A helix-borne aspartate stands out in this site on Clostridium molybdopterin adenylyltransferase: a negative charge beside a patch of phenylalanines and isoleucines. The binder is a 117-residue nanobody, numbered sequentially rather than by an antibody scheme.

Target sequence: MVRVGILVIAKSKEEFMLKEDVHRLKVVKRYLENDGHEIVINKMITRNQKRIEEEMIEMSDVHKVDLILTIGGVDFKQGDVVPEATKNIIHREANCLMQGIVCFCLQISKKSMLNRGVAGIRNNTLIVNFPEDSKLLIFILDFALETILQGIKMIKSNNL

Starting nanobody: EVQLVESGGGLVQPGRSLTLSCAASGFAVSLYMTGWYRQAPGKQRELVAAIQRRLILYADSVKGRFTISRDNAKNSIYLQMNSLRPEDTALYYCAAIDRSPFPRAYWGQGTQVTVSS

Structure prediction before any mutation:
């Protein structure tokens, strides 16, 4: 049982594209709730690096979630700044976790070579960047969630 | 020791149906992510459909026309392909992806599907 924050990065500046962003949020939320986790806070936000940093800090430092999942904003497009925002606010890198996730995604599509996502730890919160493709999100969770939960247990214990 | 053997490919007319089969050995299909990939001439290999536990994924180009299924007792996966189009012409591979921290993919040799008049 972990407390989760979800941050969806809007695919476009236009508000009417919210349907795809809402779908990505709903899919991830349903999967995590069915696995017995609590979604403490979830937000959709535009591609503004400072706002993204502030939201992740709020989820970590104010809401004190165990896990932050970001969705989108990790490729080569203008405004794909989630990796930079994440790097700016984490205290410790979790590089091998992200390498495993990308390696899994590469078995599905070579486009995953363009993924710049990162994972890291801020205080007692694990942060993991997910790609925007909604079809991949559930498969990534099914692949990686058990290992992510193990990492969270380590963070919560005094064994770190 | 992991083996995947595809069958069921062939030449068909547009609008017709085919069923591809993949017999697996050396692992249980229920424990891996398994699925179908295809490679058309001059193009990169792409995922067509995948199944992992109860999760199923389809490429947008085949959604509503293709159905993946798994038979754990026969240790096999299947691809039902309906309403076939010329752009579905490709070499179809059965694949399995293990659950190690750095996953590996295991591939069959492929079965050709050709859709033409």
């Amino acid at each position: 049982m972990v407390r989760v924050g979800i941050l969806v990065i809007a695919k476009s500046k236009e508000e009417f594209m919210l349907k795809e962003d809402v779908h990505r949020l709903k899919v991830v939320k349903r999967y995590l709730e069915n696995d017995g986790h609590e979604i403490v806070i979830n937000k959709m936000i535009t591609r503004n690096q400072k706002r993204i940093e502030e939201e992740m800090i709020e989820m970590s430092d104010v809401h004190k979630v165990d896990l932050i999942l970001t969705i989108g904003g990790v490729d080569f497009k203008q405004g794909d700044v989630v990796p930079e925002a994440t790097k700016n606010i984490i205290h410790r890198e979790a590089n091998c976790l992200m390498q495993g996730i990308v390696c899994f995604c590469l078995q599905i599509s070579k486009k995953s070579m363009l993924n710049r996502g990162v994972a890291g730890i801020r205080n007692n919160t694990l942060i993991v960047n997910f790609p925007e493709d909604s079809k991949l999100l559930i498969f990534i969770l099914d692949f990686a969630l058990e290992t992510i939960l193990q990492g969270i247990k380590m963070i919560k214990s005094n064994n770190l | 020791e992991v083996q995947l053997v595809e069958s069921g490919g062939g030449l068909v007319q547009p609008g017709r149906s085919l069923t591809l089969s993949c017999a697996a050995s050396g692992f249980a299909v229920s424990l891996y992510m398994t699925g179908w990939y295809r490679q058309a001439p001059g193009k990169q290999r792409e995922l067509v459909a995948a199944i992992q536990r109860r999760l199923i994924l389809y490429a947008d180009s085949v959604k509503g026309r293709f159905t993946i299924s798994r038979d754990n007792a026969k240790n096999s996966i299947y691809l039902q392909m309906n309403s076939l189009r010329p752009e579905d012409t490709a070499l179809y591979y059965c694949a399995a992806i293990d659950r190690s921290p750095f996953p590996r993919a295991y591939w069959g040799q492929g079965t050709q599907v050709t859709v033409s008049s």

That aspartate, target Asp142, meets binder Gln52, Arg53 and Arg99. Binder Met33 lies against target Phe104, Ile108 and Phe139, while binder Asp60 pairs with target Lys135. All structures and binding outcomes here are computed from modelled interfaces, not measured.

## Round 1: Phe102Ile

Binder Phe102, in CDR3, rests against target Gln99, Gly100 and Cys103. As I read the prediction, Phe102Ile is a loss for binding. The variant has no reliable pose, but a flat ring plausibly covers the helix at a glycine better than a branched side chain does.

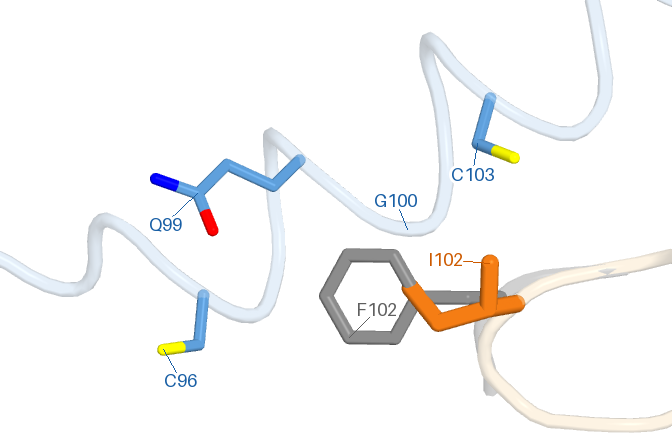
Phe102Ile, with the old side chain gray, the new one orange, and target Cys96, Gln99, Gly100 and Cys103 blue. Throughout, dashed lines are the polar contacts of just the one model drawn; a bond that most other predictions lack is treated as absent in the text.

## Round 2: Arg104Gln

Binder Arg104, in CDR3, only grazes target Gln107. The Arg104Gln mutation is predicted to hurt binding. Its pose is uncertain, and so faint an original contact does not explain the loss.

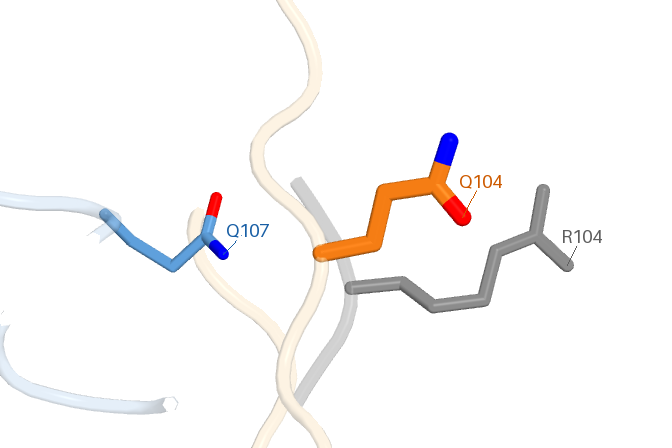
Arg104Gln beside target Gln107.

## Round 3: Ile97Arg and Phe102Ser

In CDR3, Ile97 leans on target Gln107, and Phe102 covers the helix around target Gly100. The binder bearing Ile97Arg and Phe102Ser is predicted to fall far below the current lead. No dependable pose emerges. Losing hydrophobic surface is a likely cause, though the mutations' shares cannot be separated.

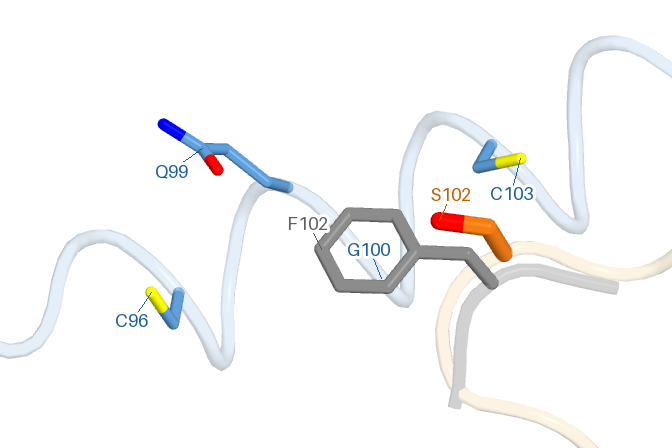
Phe102Ser, laid onto the earlier design's pose, with target Cys96, Gln99, Gly100 and Cys103.

## Round 4: Arg53Tyr and Arg99Lys

Arg53 in CDR2 and Arg99 in CDR3 both form salt bridges with target Asp142, and Arg99 also hydrogen-bonds to its backbone. In this model, Arg53Tyr with Arg99Lys appears to leave the binder far worse at binding. The new contacts are uncertain. Tyrosine lacks the charge and lysine lacks arginine's forked hydrogen-bonding tip, so either could contribute.

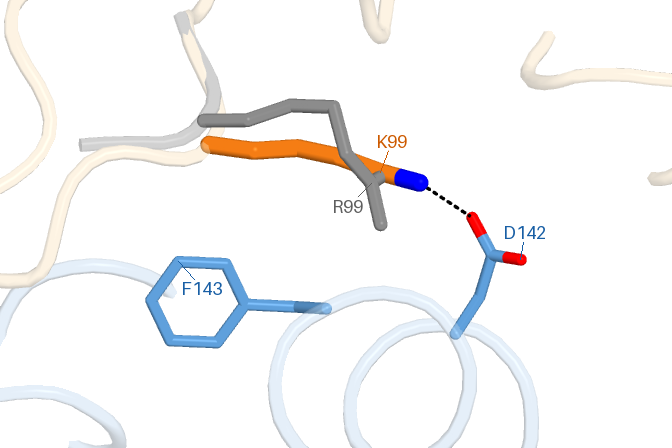
Arg99Lys near target Asp142 and Phe143.

## Round 5: Thr34Val

Thr34, in CDR1, makes no lasting contact with the target. For the Thr34Val variant, the interface is predicted to bind far better, and it becomes the current lead.

Val34 also stays off the target, but contacts shift elsewhere. Binder Ile97 reaches target Ile108, and binder Ala105 settles against target Gln107 with a backbone hydrogen bond, while binder Tyr37 loses its bond to that glutamine's backbone. Exchanging a hydroxyl for a methyl may improve the nanobody's internal packing and so reposition CDR3.

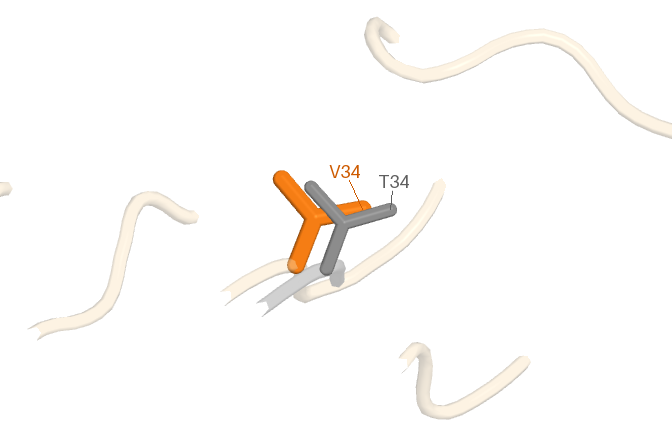
Thr34Val, with no target residue close enough to draw.

## Round 6: Ile56Arg

Ile56, in CDR2, brushes target Phe139. To my eye, Ile56Arg is a large predicted loss for binding. Arginine keeps the light contact, but binder Ile97 leaves target Ile108 and the binder's Tyr37 bond returns. Positive charge may be unwelcome on a stretch that passes target Lys135.

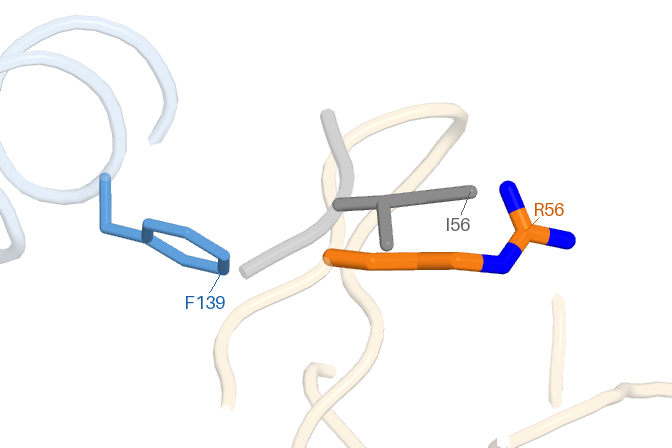
Ile56Arg beside target Phe139.

## Round 7: Pro101Asn

Pro101, in CDR3, sits just within reach of target Gly100 and Phe143. The Pro101Asn mutation sharply hurts predicted binding. The variant cannot be placed reliably; proline's rigidity may be what holds the neighbouring loop residues in position.

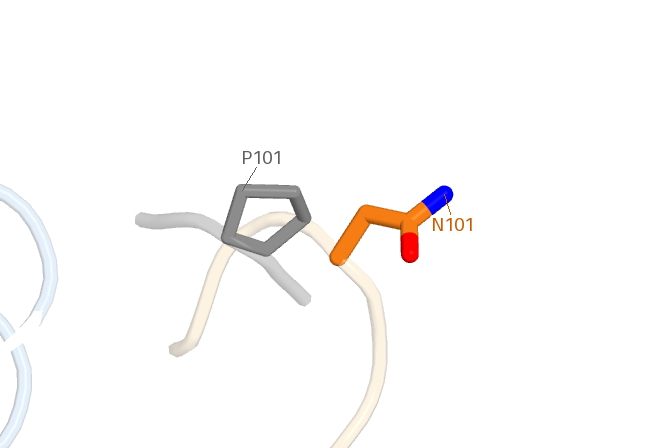
Pro101Asn, with no target residue near enough to show.

## Round 8: Pro103Leu

Binder Pro103, in CDR3, nestles among target Cys103, Phe104 and Phe143, and its backbone hydrogen-bonds to target Gln107. The binder bearing Pro103Leu greatly underperforms the current lead in the prediction.

Leucine keeps the hydrophobic partners but drops the hydrogen bond. Binder Ile97 loses target Phe104 and Ile108, and binder Phe102 loses target Gln99, which suggests that a larger, more flexible residue displaces the loop.

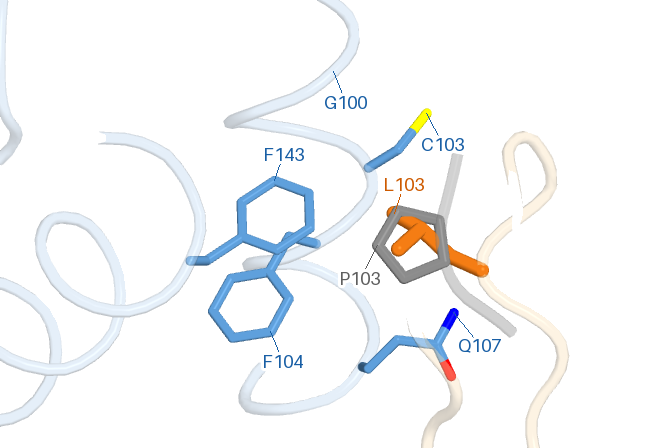
Pro103Leu among target Gly100, Cys103, Phe104, Gln107 and Phe143.

## Round 9: Ser100Val and Phe102Met

In CDR3, Ser100 skims target Phe143, while Phe102 spans target Gln99, Gly100 and Cys103. In this model, Ser100Val with Phe102Met appears to leave binding much worse.

Valine stays peripheral and methionine retains only Cys103. The binder also loses the Pro103 backbone bond and the contact from Ile97 to target Ile108. Loss of the ring would fit the other Phe102 variants, although valine may contribute.

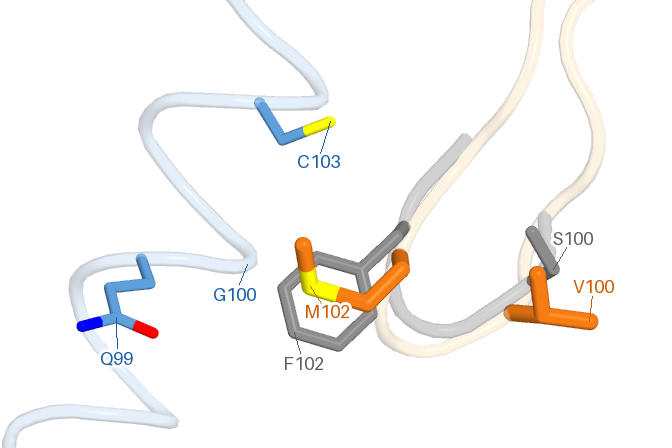
Phe102Met and Ser100Val with target Gln99, Gly100 and Cys103.

## Round 10: Tyr58Arg

Tyr58, in CDR2, makes glancing contact with target Lys135. For the Tyr58Arg variant, the modelled interface binds far worse. Arginine remains at the lysine's edge, binder Ile97 loses target Ile108, and the binder's Tyr37 bond reappears. Repulsion between the positive side chains is a reasonable guess.

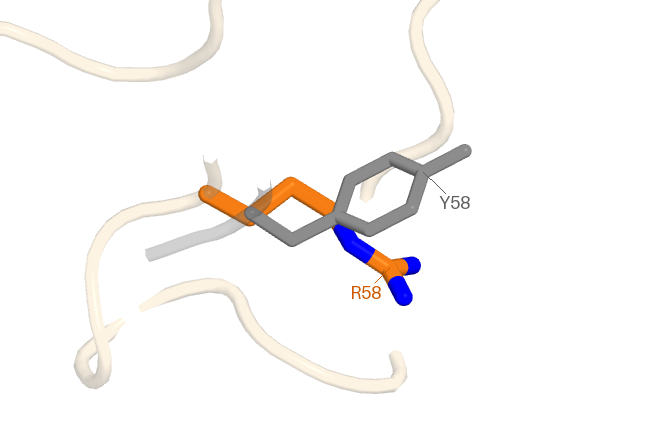
Tyr58Arg, with no target residue within drawing range.

## Round 11: Leu55Ile and Ser100Leu

Leu55, in CDR2, presses against target Ile138, Phe139 and Asp142, whereas Ser100 in CDR3 hardly reaches target Phe143. The way I see it, Leu55Ile with Ser100Leu is a large loss for computed binding. No trustworthy pose results. Branching nearer the backbone at 55, or added bulk at 100, could spoil the fit.

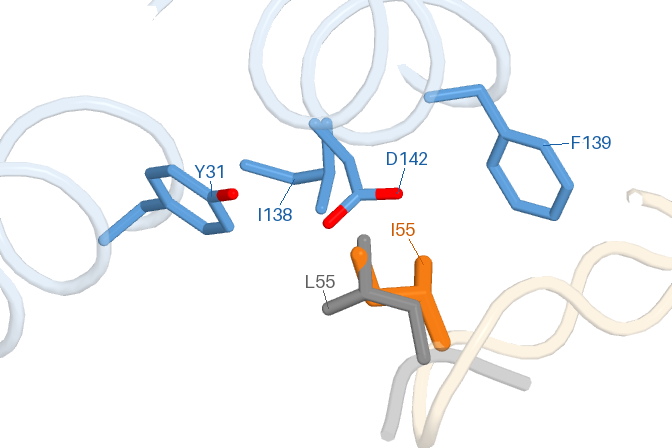
Leu55Ile with target Tyr31, Ile138, Phe139 and Asp142.

## Round 12: Ile51Arg

Ile51, in CDR2, has only marginal contact with target Phe139. The Ile51Arg mutation is expected to hurt binding severely. The pose is unresolved, but this position usually faces a nanobody's core, where a charge could disturb the loop's support.

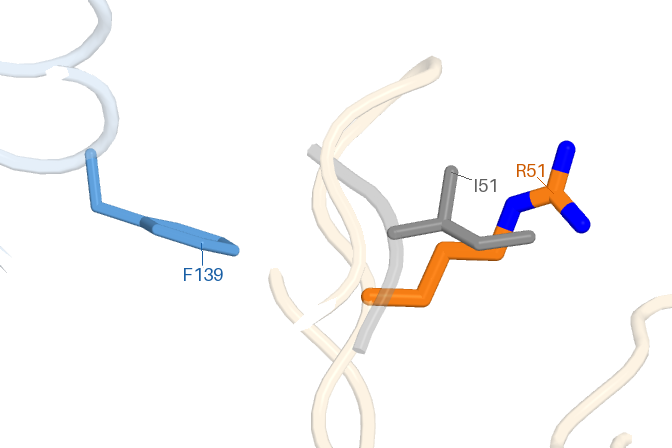
Ile51Arg near target Phe139.

## Round 13: Pro103Phe

Binder Pro103 occupies the patch formed by target Cys103, Phe104 and Phe143, with its backbone bonded to target Gln107. The binder bearing Pro103Phe is predicted to trail the current lead by a wide margin. Its contacts cannot be assigned. As with leucine, extra bulk and lost backbone restraint are plausible causes.

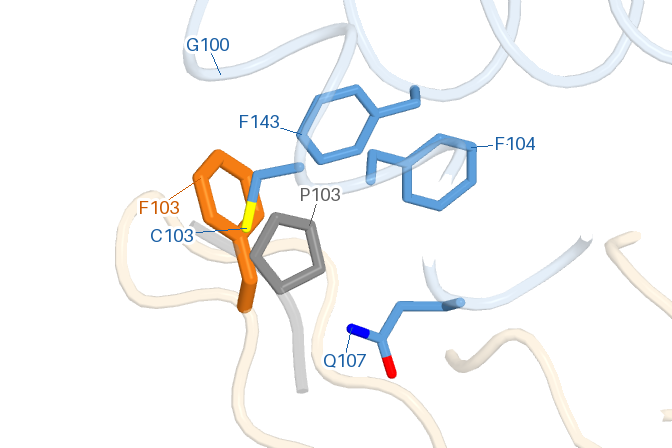
Pro103Phe among target Gly100, Cys103, Phe104, Gln107 and Phe143.

## Round 14: Leu55Pro

Binder Leu55 lies across target Ile138, Phe139 and Asp142. In this model, Leu55Pro appears to leave the binder much worse at binding. There is no convincing pose to inspect. Proline has less reach than leucine and may also distort CDR2.

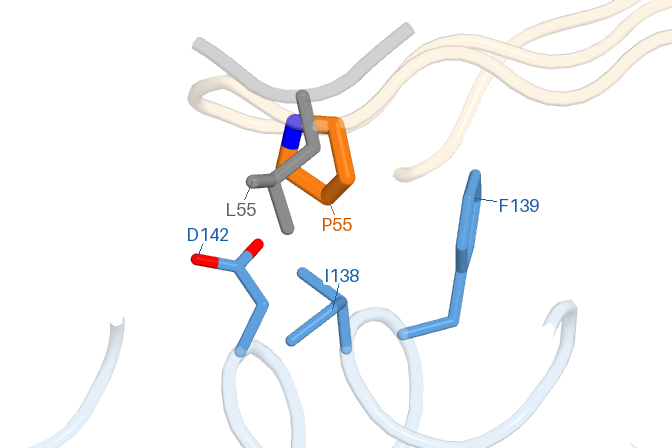
Leu55Pro facing target Ile138, Phe139 and Asp142.

## Round 15: Leu55His and Arg99Lys

Binder Leu55 touches target Ile138, Phe139 and Asp142, while binder Arg99 holds that aspartate by side chain and backbone. For the variant with Leu55His and Arg99Lys, the interface is computed to bind far worse.

Histidine meets target Tyr31 and Ile138 and hydrogen-bonds to Asp142, but gives up Phe139. Lysine keeps neither of arginine's bonds, and binder Gln52 also loses its bond to Asp142. The new contacts apparently fail to replace that network, though neither mutation is tested alone.

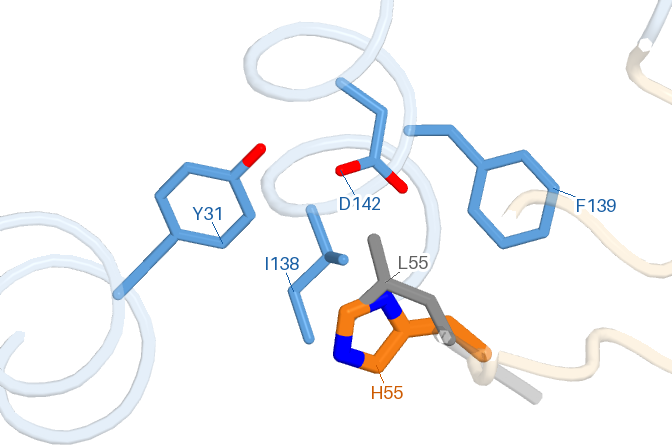
Leu55His with target Tyr31, Ile138, Phe139 and Asp142.

## Round 16: Ile56Tyr and Tyr58Glu

In CDR2, Ile56 lightly touches target Phe139, as Tyr58 does target Lys135. As I read the model, Ile56Tyr with Tyr58Glu is a gain for binding, and both join Val34 in the current lead.

The contacts are unchanged and do not explain the gain. Attraction between glutamate and Lys135 would fit the loss with arginine at 58, but tyrosine at 56 could equally be responsible.

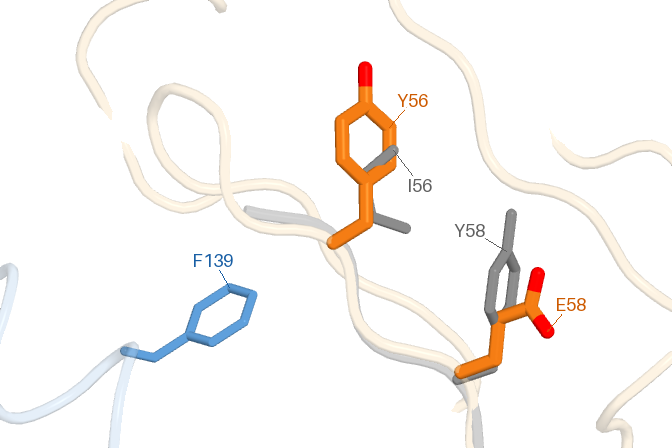
Tyr58Glu and Ile56Tyr with target Phe139.

## Round 17: Tyr32Trp

Tyr32, in CDR1, has no consistent partner on the target. The Tyr32Trp mutation helps predicted binding and is carried forward. Tryptophan finds no steady partner either, so the contacts offer no explanation; the larger ring might brace the binder's loops.

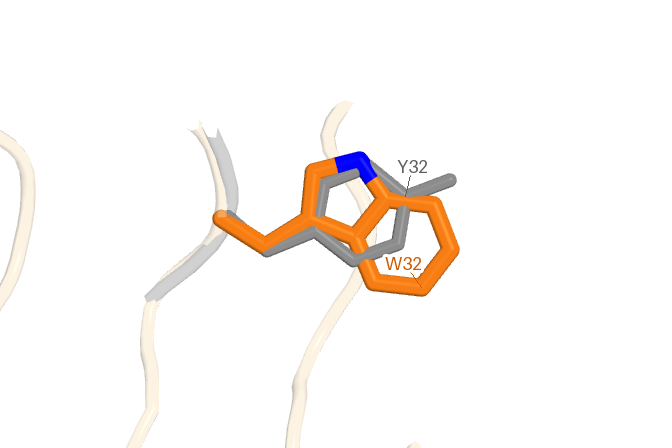
Tyr32Trp, with no target residue close enough to appear.

## The final lead and what the predictions favor

The top-ranked variant carries Tyr32Trp, Thr34Val, Ile56Tyr and Tyr58Glu. It is predicted to bind far better than the start, with a confidently modelled interface.

Final nanobody: EVQLVESGGGLVQPGRSLTLSCAASGFAVSLWMVGWYRQAPGKQRELVAAIQRRLYLEADSVKGRFTISRDNAKNSIYLQMNSLRPEDTALYYCAAIDRSPFPRAYWGQGTQVTVSS

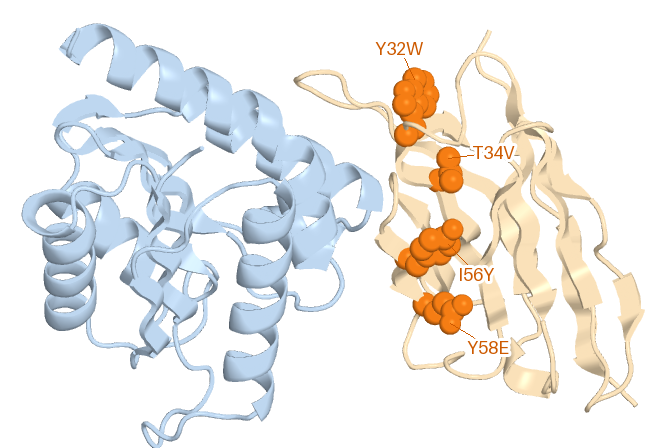
The final complex, with the target pale blue, the binder pale orange, and side chains that differ from the start as orange spheres.

The predictions favor binder arginines at 53 and 99, together with Gln52, around target Asp142. Binder Met33, Ala50, Leu55, Leu57 and Ile97 give nonpolar cover to the surface around target Phe104, Ile108 and Phe139. CDR3 does best with a flat phenylalanine at 102 between prolines at 101 and 103. Binder Asp60 pairs with target Lys135, and the backbone of binder Ala105 bonds to target Gln107.

The modelled gains come from binder positions with little or no direct contact: valine at 34, tryptophan at 32, and tyrosine at 56 together with glutamate at 58. The predictions argue against arginine at binder positions 51, 56 or 58, bulky replacements for Pro103, and giving up Leu55, Pro101, Phe102, Arg104 or the arginine pair that holds target Asp142.